User: What chemical problem does this CBS domain-containing protein from Nocardiopsaceae pose for a 63-residue minibinder?

Target: MNVREIMTSPVDAVPPVASVAEVAREMERTGVGCLVVLDQEIVGIVTDRDLVIRCVARGLPAEQTLVRDVMSRDVMVVGPDNPVEDVFDVFGHHAFRRLPVVEGRSLVGLVTVDDLLLRAHYMFSGLLGPISMETLVPRSREPAAGPRQRTGAEGG

Starting binder: MSFLEQLFRLLGKMVRDGEEPLAEQFEPIYEQFFSGNPDNNEEFQRDFERFVRSFLRYLRRRR

Modelled complex:
């Protein structure tokens, strides 16, 4: 099984000169919490948490702060023809939960732990009748009472 | 090693580094998967489905 078989395409990306405000609007529009930063090739990756911690928490103006100044530059990647074992090795040894897929210098896909989990659910449910993806993926945060995971904060 | 076997080993590692309720929820699922047929009952599928919801919620908090 190759990475191409499990990756998501196309991948949402922004240029490094996009403002934090523009990136936040793109995340809102697309519903993603992570964007690849692309300048012909991958130059970084940025998450909604990065915008909060590295821009908002520092009191920087979101309209004038560039994504290249808040993004993570040390991005690990895999090839689409690599065995999926390489993805599991990366996720097992690093805190990364997202792995861009590149062919040559071109961004061709993204692999996430979320997508691997959803794929496994699909495999167990078979083709005839997953109850619903809504059953697997929460649509909103838990109520204030929360799940039994109260040792961890509800919050993004 | 199969895709599901590798995923379950990864999940086992990730839940140890995560919150205790996730590890408690996953432990019987992991044991059931490796001790028998992975698709042999509706209880396994329901338990795994519940775990996936909990784990995706956990991952979103750490985004």
């Amino acid at each position: 099984m190759n990475v191409r078989e499990i990756m998501t395409s196309p991948v949402d990306a922004v240029p490094p000169v996009a403002s934090v405000a523009e990136v936040a609007r793109e995340m809102e529009r697309t519903g993603v919490g992570c964007l690849v930063v692309l300048d012909q090739e991958i130059v970084g990756i940025v998450t909604d948490r990065d915008l909060v911690i590295r821009c908002v928490a520092r009191g920087l103006p979101a309209e004038q702060t560039l994504v290249r100044d808040v993004m993570s530059r040390d991005v690990m990647v895999v090839g689409p023809d690599n065995p999926v074992e390489d993805v599991f090795d990366v996720f097992g040894h690093h805190a990364f939960r997202r792995l861009p897929v590149v062919e040559g210098r071109s961004l061709v896909g993204l692999v996430t732990v979320d997508d691997l989990l959803l794929r496994a659910h699909y495999m167990f449910s078979g083709l005839l009748g997953p109850i619903s993806m809504e059953t697997l993926v929460p649509r909103s945060r838990e109520p204030a009472a929360g799940p039994r995971q109260r040792t961890g904060a509800e919050g993004g | 090693m199969s895709f599901l076997e590798q995923l379950f080993r990864l999940l086992g590692k990730m839940v140890r580094d995560g919150e205790e309720p996730l590890a408690e929820q996953f432990e019987p699922i992991y044991e059931q998967f490796f001790s028998g047929n992975p698709d042999n009952n509706e209880e396994f599928q329901r338990d795994f489905e519940r775990f996936v919801r909990s784990f995706l919620r956990y991952l979103r908090r750490r985004r």

Reply: The site mixes oily side chains, which tend to shed water, with charged ones, which are costly to bury without a partner. The target's helices present F88, L116, L117 and F124, with D48, R97, R98 and D114 nearby. The binder meets them mainly with its first and third helices. All structures and binding outcomes here are computed, judged from how a structure predictor rates the interface, and none is measured.

User: With the starting binder as the current lead, what do F8I, L10G and M14I do together?

Reply: The mutant is predicted to bind far more weakly. In helix 1, I8 still meets the target's F124, but G10 only grazes target F88, where leucine covered F88 and F91. Residue 14 leaves target R97 and V113 for F88 and G92 as the binder moves. Glycine removes hydrophobic surface and tends to loosen helices, though its share of the loss is unknown.

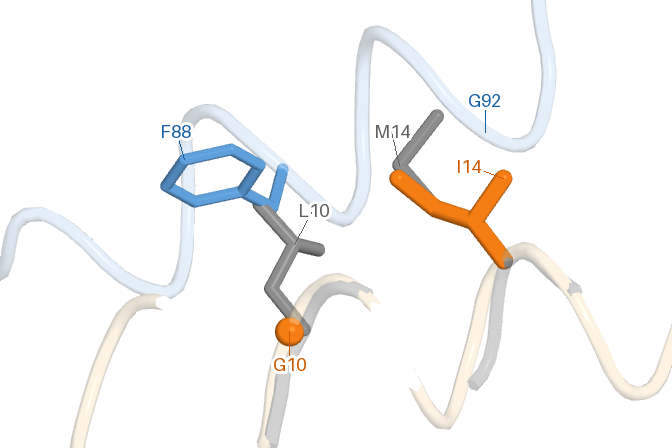
M14I and L10G near target F88 and G92, with old side chains gray, new ones orange and target residues blue. The close-ups each come from a single predicted structure, whose polar contacts are dashed; the text counts only contacts that most of the models share.

User: What about F3Y, E19W and F44W?

Reply: The modelled interaction gets weaker. Y3 keeps the phenylalanine's target neighbours, M1, F88, L116, R119 and M123, and adds a hydrogen bond to the backbone of L116. W44 stays against target F124, and loop residue 19 has no lasting contact either way. The binder shifts, but these contacts don't explain the decline.

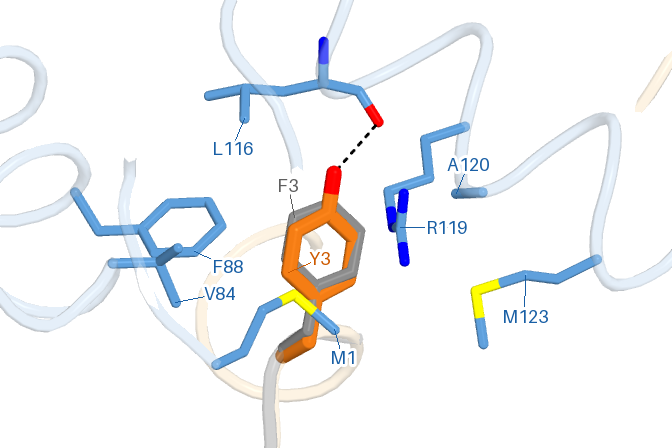
F3Y among target residues including F88, L116, R119 and M123.

User: How do L4P, F33I and S54P fare?

Reply: The modelled interface deteriorates severely, and the binder cannot be placed reliably. Its L4 originally rests on the target's A120, M123 and F124, and its F33 on F124, while S54 has no stable partner. Proline lacks a backbone NH, so placing it in helices 1 and 3 may disturb the fold itself.

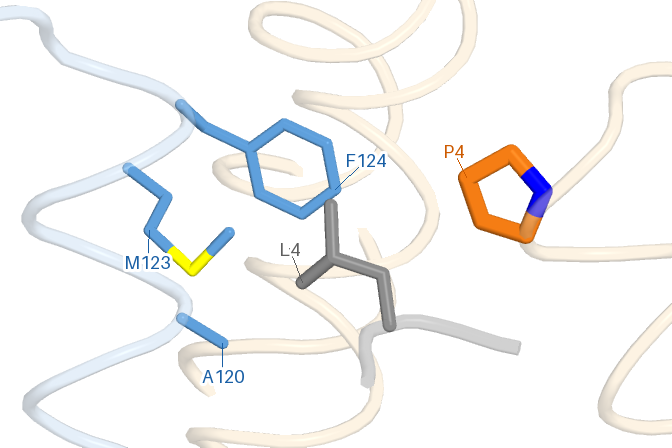
L4P overlaid on the earlier complex, beside target A120, M123 and F124.

User: And F8L with F44M and R57Q?

Reply: Predicted binding is much weaker. The binder's F8 and F44 both lie against the target's F124. M44 keeps that contact in an altered arrangement, but L8 loses it, and residue 57 has no regular partner before or after. Thinning the aromatic cluster around F124 is a plausible cause, though no single mutation is isolated.

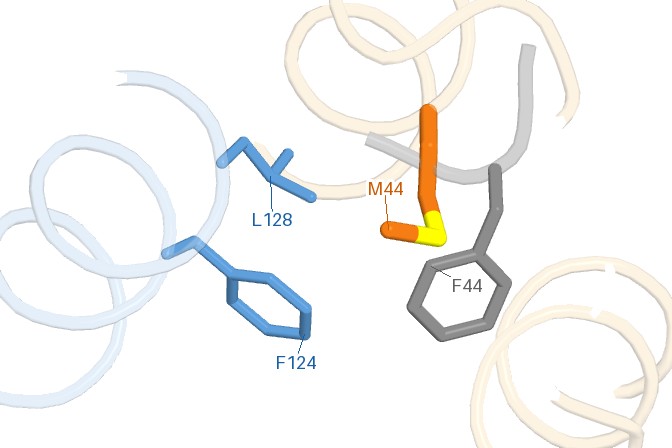
F44M with target F124 and L128.

User: What happens with L11R alone?

Reply: This mutant is expected to bind far more weakly. The binder's L11, in helix 1, sits against the target's L117, and with arginine there is no dependable model of the complex. A long, charged side chain probably cannot be accommodated in that oily spot.

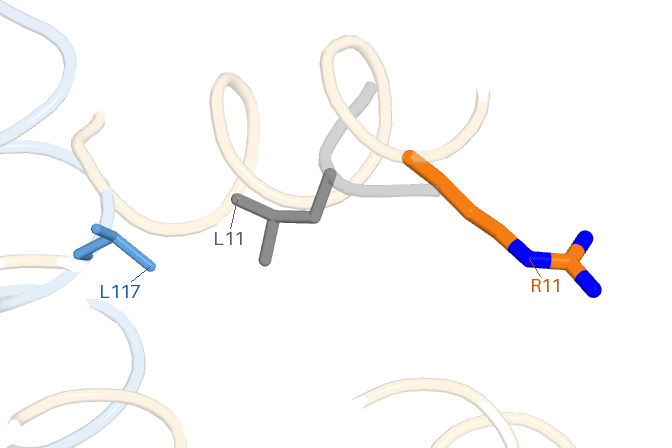
L11R overlaid on the earlier complex, beside target L117.

User: Does L59Y change anything?

Reply: It makes the modelled interaction weaker. Near the end of helix 3, L59 fits against the target's R97 and V113, whereas tyrosine only brushes R97. The binder resettles: its F55 reaches V113, but its V52 and L56 lose target L117. The larger ring seems to displace the helix from its hydrophobic footing.

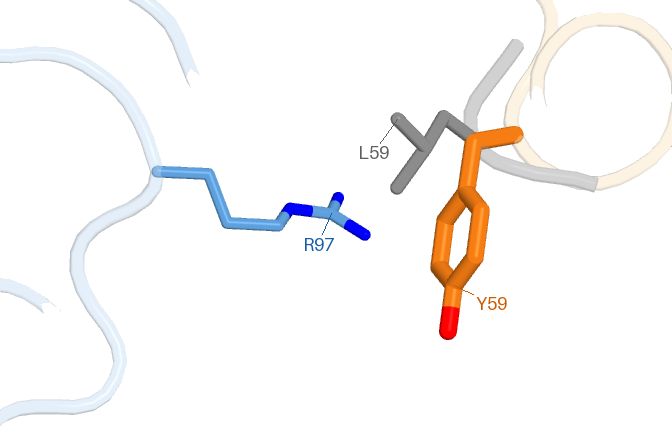
L59Y beside target R97.

User: What of P38M, F48L and L59A?

Reply: Together they are predicted to bind more weakly. The binder's loop residue M38 gains contact with target F124. However, its L48 keeps only F124, where phenylalanine also reached A120 and H121, and its A59 merely skims target R97 and D114. The smaller side chains may leave gaps that the new contact cannot offset.

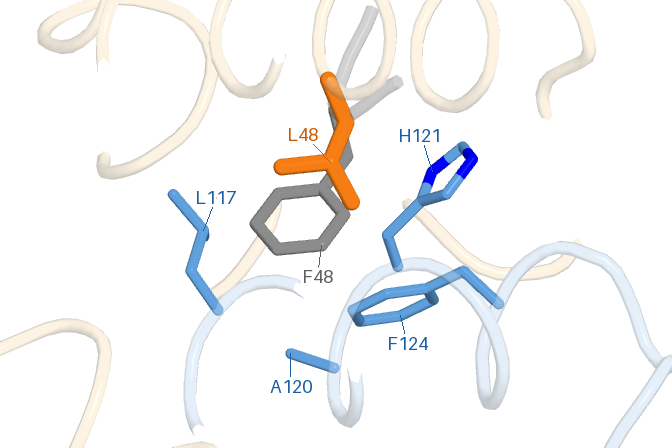
F48L with target L117, A120, H121 and F124.

User: How about E19N, F33W and R61Q?

Reply: The modelled interface deteriorates. W33 in helix 2 meets the target's F124 just as phenylalanine does, and binder residues 19 and 61 make no persistent contact in either form. The binder sits differently, but the contacts offer no clear cause.

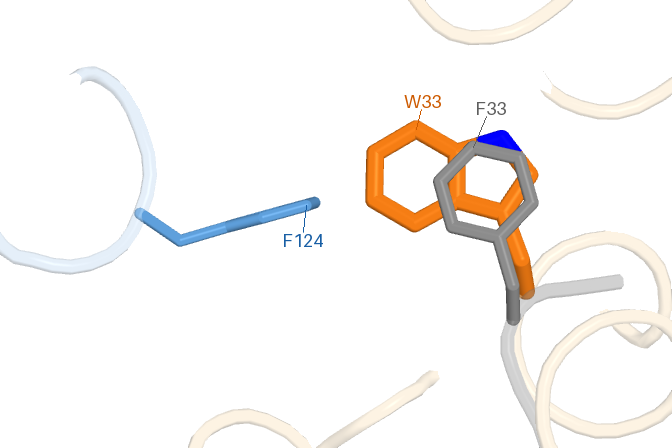
F33W beside target F124.

User: What comes of L4V, L11R and R62H?

Reply: The modelled interaction gets far weaker, with no trustworthy placement of the binder. The mutations alter the residues facing the target's A120, M123 and F124 (binder L4), L117 (binder L11) and R97 (binder R62). L11R does this much on its own, so little can be learned about the other two.

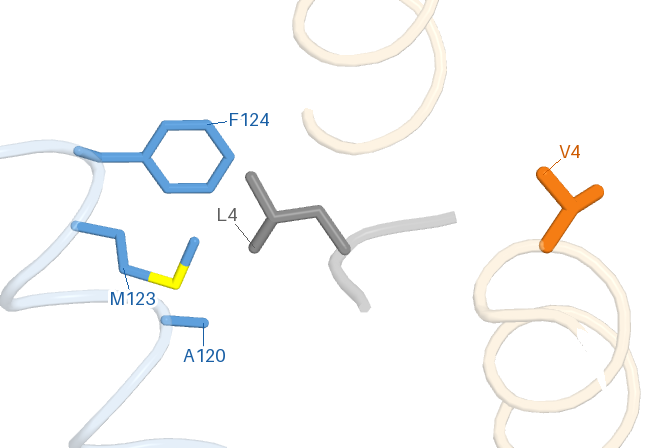
L4V overlaid on the earlier complex, near target A120, M123 and F124.

User: And L10E by itself?

Reply: A large drop in binding strength is predicted. Glutamate keeps the leucine's contact with target F88, but loses F91 and brings a negative charge close to the target's D89. The binder's M14 also moves from target R97 and V113 to F91. Charge repulsion and lost hydrophobic cover probably both contribute, and the latter fits the mutant containing L10G too.

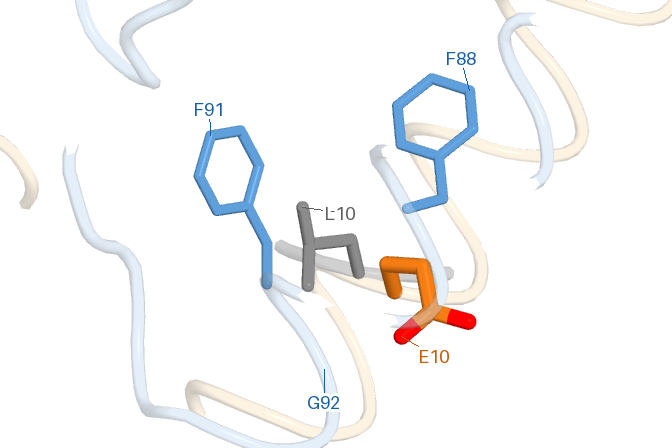
L10E with target F88, F91 and G92.

User: What does Q25H do?

Reply: The modelled interface deteriorates sharply. Neither glutamine nor histidine at this helix 2 position makes sustained contact with the target, so the contacts leave the result unexplained.

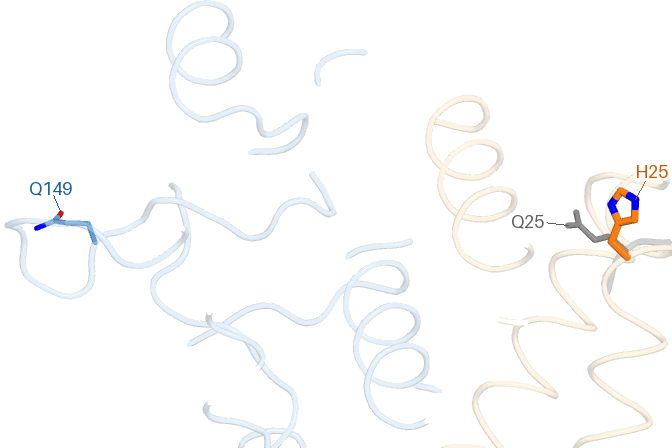
Q25H with target Q149.

User: What about L22D?

Reply: It is predicted to bind much more weakly, and the binder's position becomes uncertain. L22, also in helix 2, has no consistent target partner. It may help hold the binder's own helices together, a job that a short, charged aspartate would do poorly.

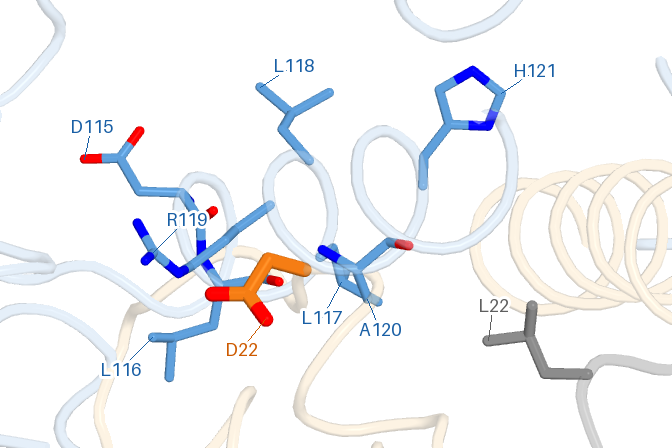
L22D overlaid on the earlier complex, with target residues D115 through H121.

User: How does R62N fare?

Reply: This mutant is predicted to bind more tightly and becomes the current lead. The binder's R62, at the end of helix 3, makes a backbone hydrogen bond with the target's R97, but also puts two positive charges close together. N62 has no lasting target contact, and the binder repositions. Relieving the repulsion apparently outweighs losing the bond.

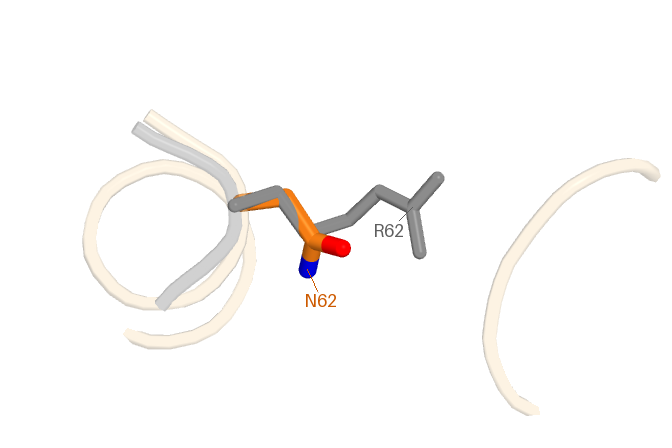
R62N, with no target residue near enough to be drawn.

User: What does R16K do on that background?

Reply: The modelled interaction is essentially unchanged, so the current lead keeps R16. The binder moves, but this helix 1 swap preserves the positive charge, and neither side chain holds onto the target.

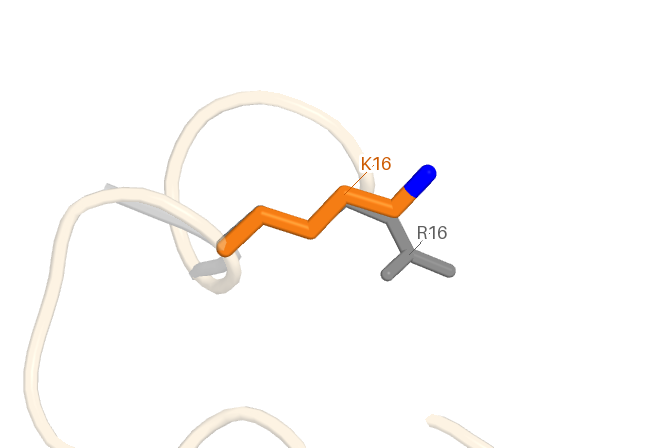
R16K, with no target residue within drawing range.

User: And D39E, Q45L and E49D together?

Reply: The modelled interface improves, and all three carry forward into the current lead. In helix 3, L45 trades the glutamine's hydrogen bond to the backbone of target F124 for hydrophobic contact with F124 and L128. The shorter D49 stays against target H121 and now hydrogen-bonds to it. As the binder adjusts, its V52 also reaches H121, and its loop residue E39 just grazes target L127. Wider oily cover and the new bond could each help, but the credit cannot be divided.

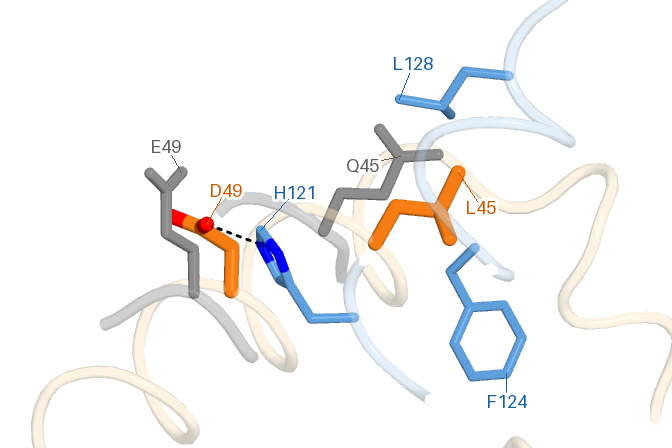
Q45L and E49D with target H121, F124 and L128.

User: What happens with N40G, L56R and R63Q?

Reply: Binding is predicted to be weaker. The binder's L56 lies against the target's D114, L117 and L118, and arginine exchanges that packing for a salt bridge with D114. At the binder's tip, R63 has a salt bridge with target D48, despite lying near the positive R98. Q63 loses it and only brushes target D48, R49 and P147. Binder residue 40 has no stable contact either way. The lost packing and the lost bridge are both plausible causes.

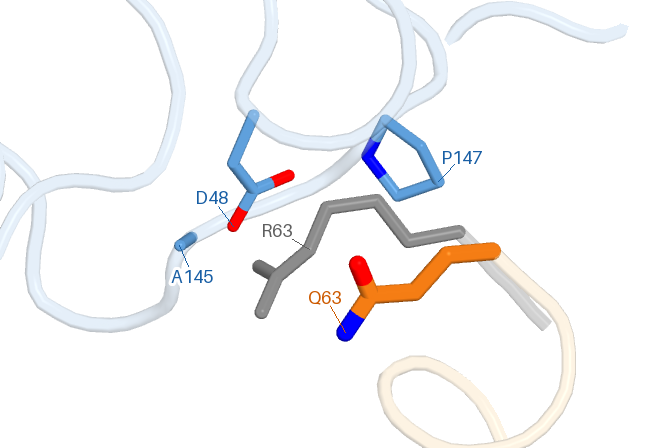
R63Q with target D48, A145 and P147.

User: What about Q6M, F48W and L56R?

Reply: The modelled interaction gets weaker. M6 keeps the glutamine's contacts with target E85 and F88, W48 adds target L117 to A120 and F124, and R56 again swaps its packing for a bridge to target D114. Elsewhere, the binder's F33 loses target F124, its V52 loses L117, and its D49 no longer hydrogen-bonds to H121. Both mutants with L56R decline, which suggests leucine suits this spot better, although the bulky tryptophan may also interfere.

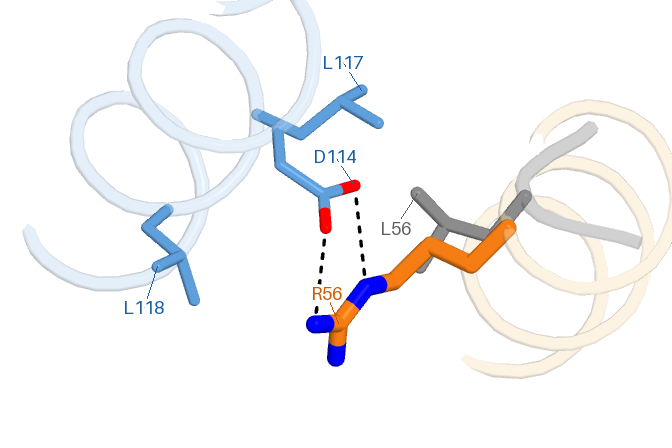
L56R with target D114, L117 and L118.

User: And Q6M alone?

Reply: Predicted binding stays about the same, and the current lead keeps Q6. Although the binder shifts, methionine meets the same target residues, E85 and F88. This points to F48W, L56R or the combination as the source of the previous decline.

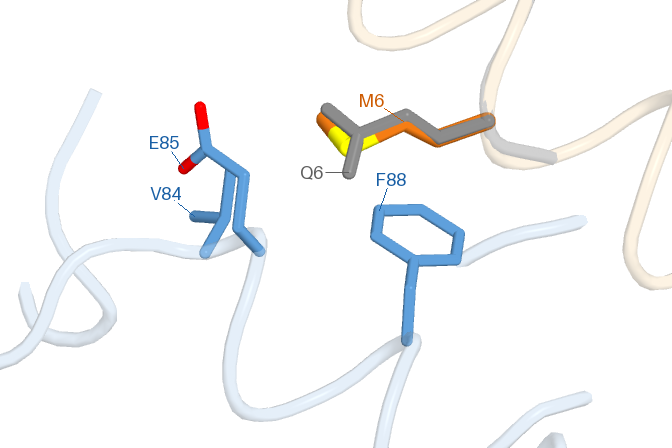
Q6M with target V84, E85 and F88.

User: Which design comes out best overall?

Reply: The one carrying R62N, D39E, Q45L and E49D. It is predicted to bind more tightly than the starting binder, and its interface is modelled with confidence.

Final binder: MSFLEQLFRLLGKMVRDGEEPLAEQFEPIYEQFFSGNPENNEEFLRDFDRFVRSFLRYLRRNR

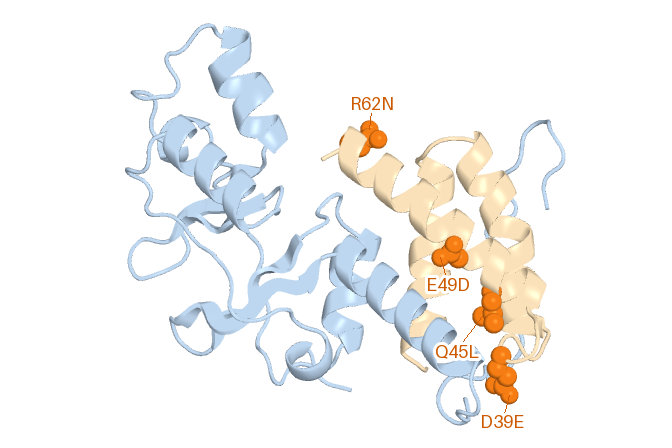
The whole final complex, with the target pale blue, the binder pale orange and side chains that differ from the start as orange spheres.

User: So what does this target want from a binder?

Reply: The predictions favor a broad hydrophobic face with polar partners at its edges. On helix 1, the binder's F3, L7 and L10 cover the target's F88 region, and its L11 meets L117. Single mutants argue strongly against glutamate at binder position 10 and arginine at 11, while position 6 accepts glutamine or methionine.

The binder's L4, F8, F33, F44, L45 and F48 surround the target's F124, and its V52, F55 and L56 cover L117. The models favor keeping these aromatic and aliphatic side chains, though most were changed only in groups or not at all. At binder position 59, leucine is preferred over tyrosine.

At the edges, the best design pairs binder D49 with target H121 and binder R63 with target D48, and it favors neutral asparagine over arginine at 62, where arginine lies close to target R97. The predictions discourage prolines within the helices and trading hydrophobic packing for a salt bridge. They also favor keeping the binder's L22 and Q25, even though neither has a steady contact with the target.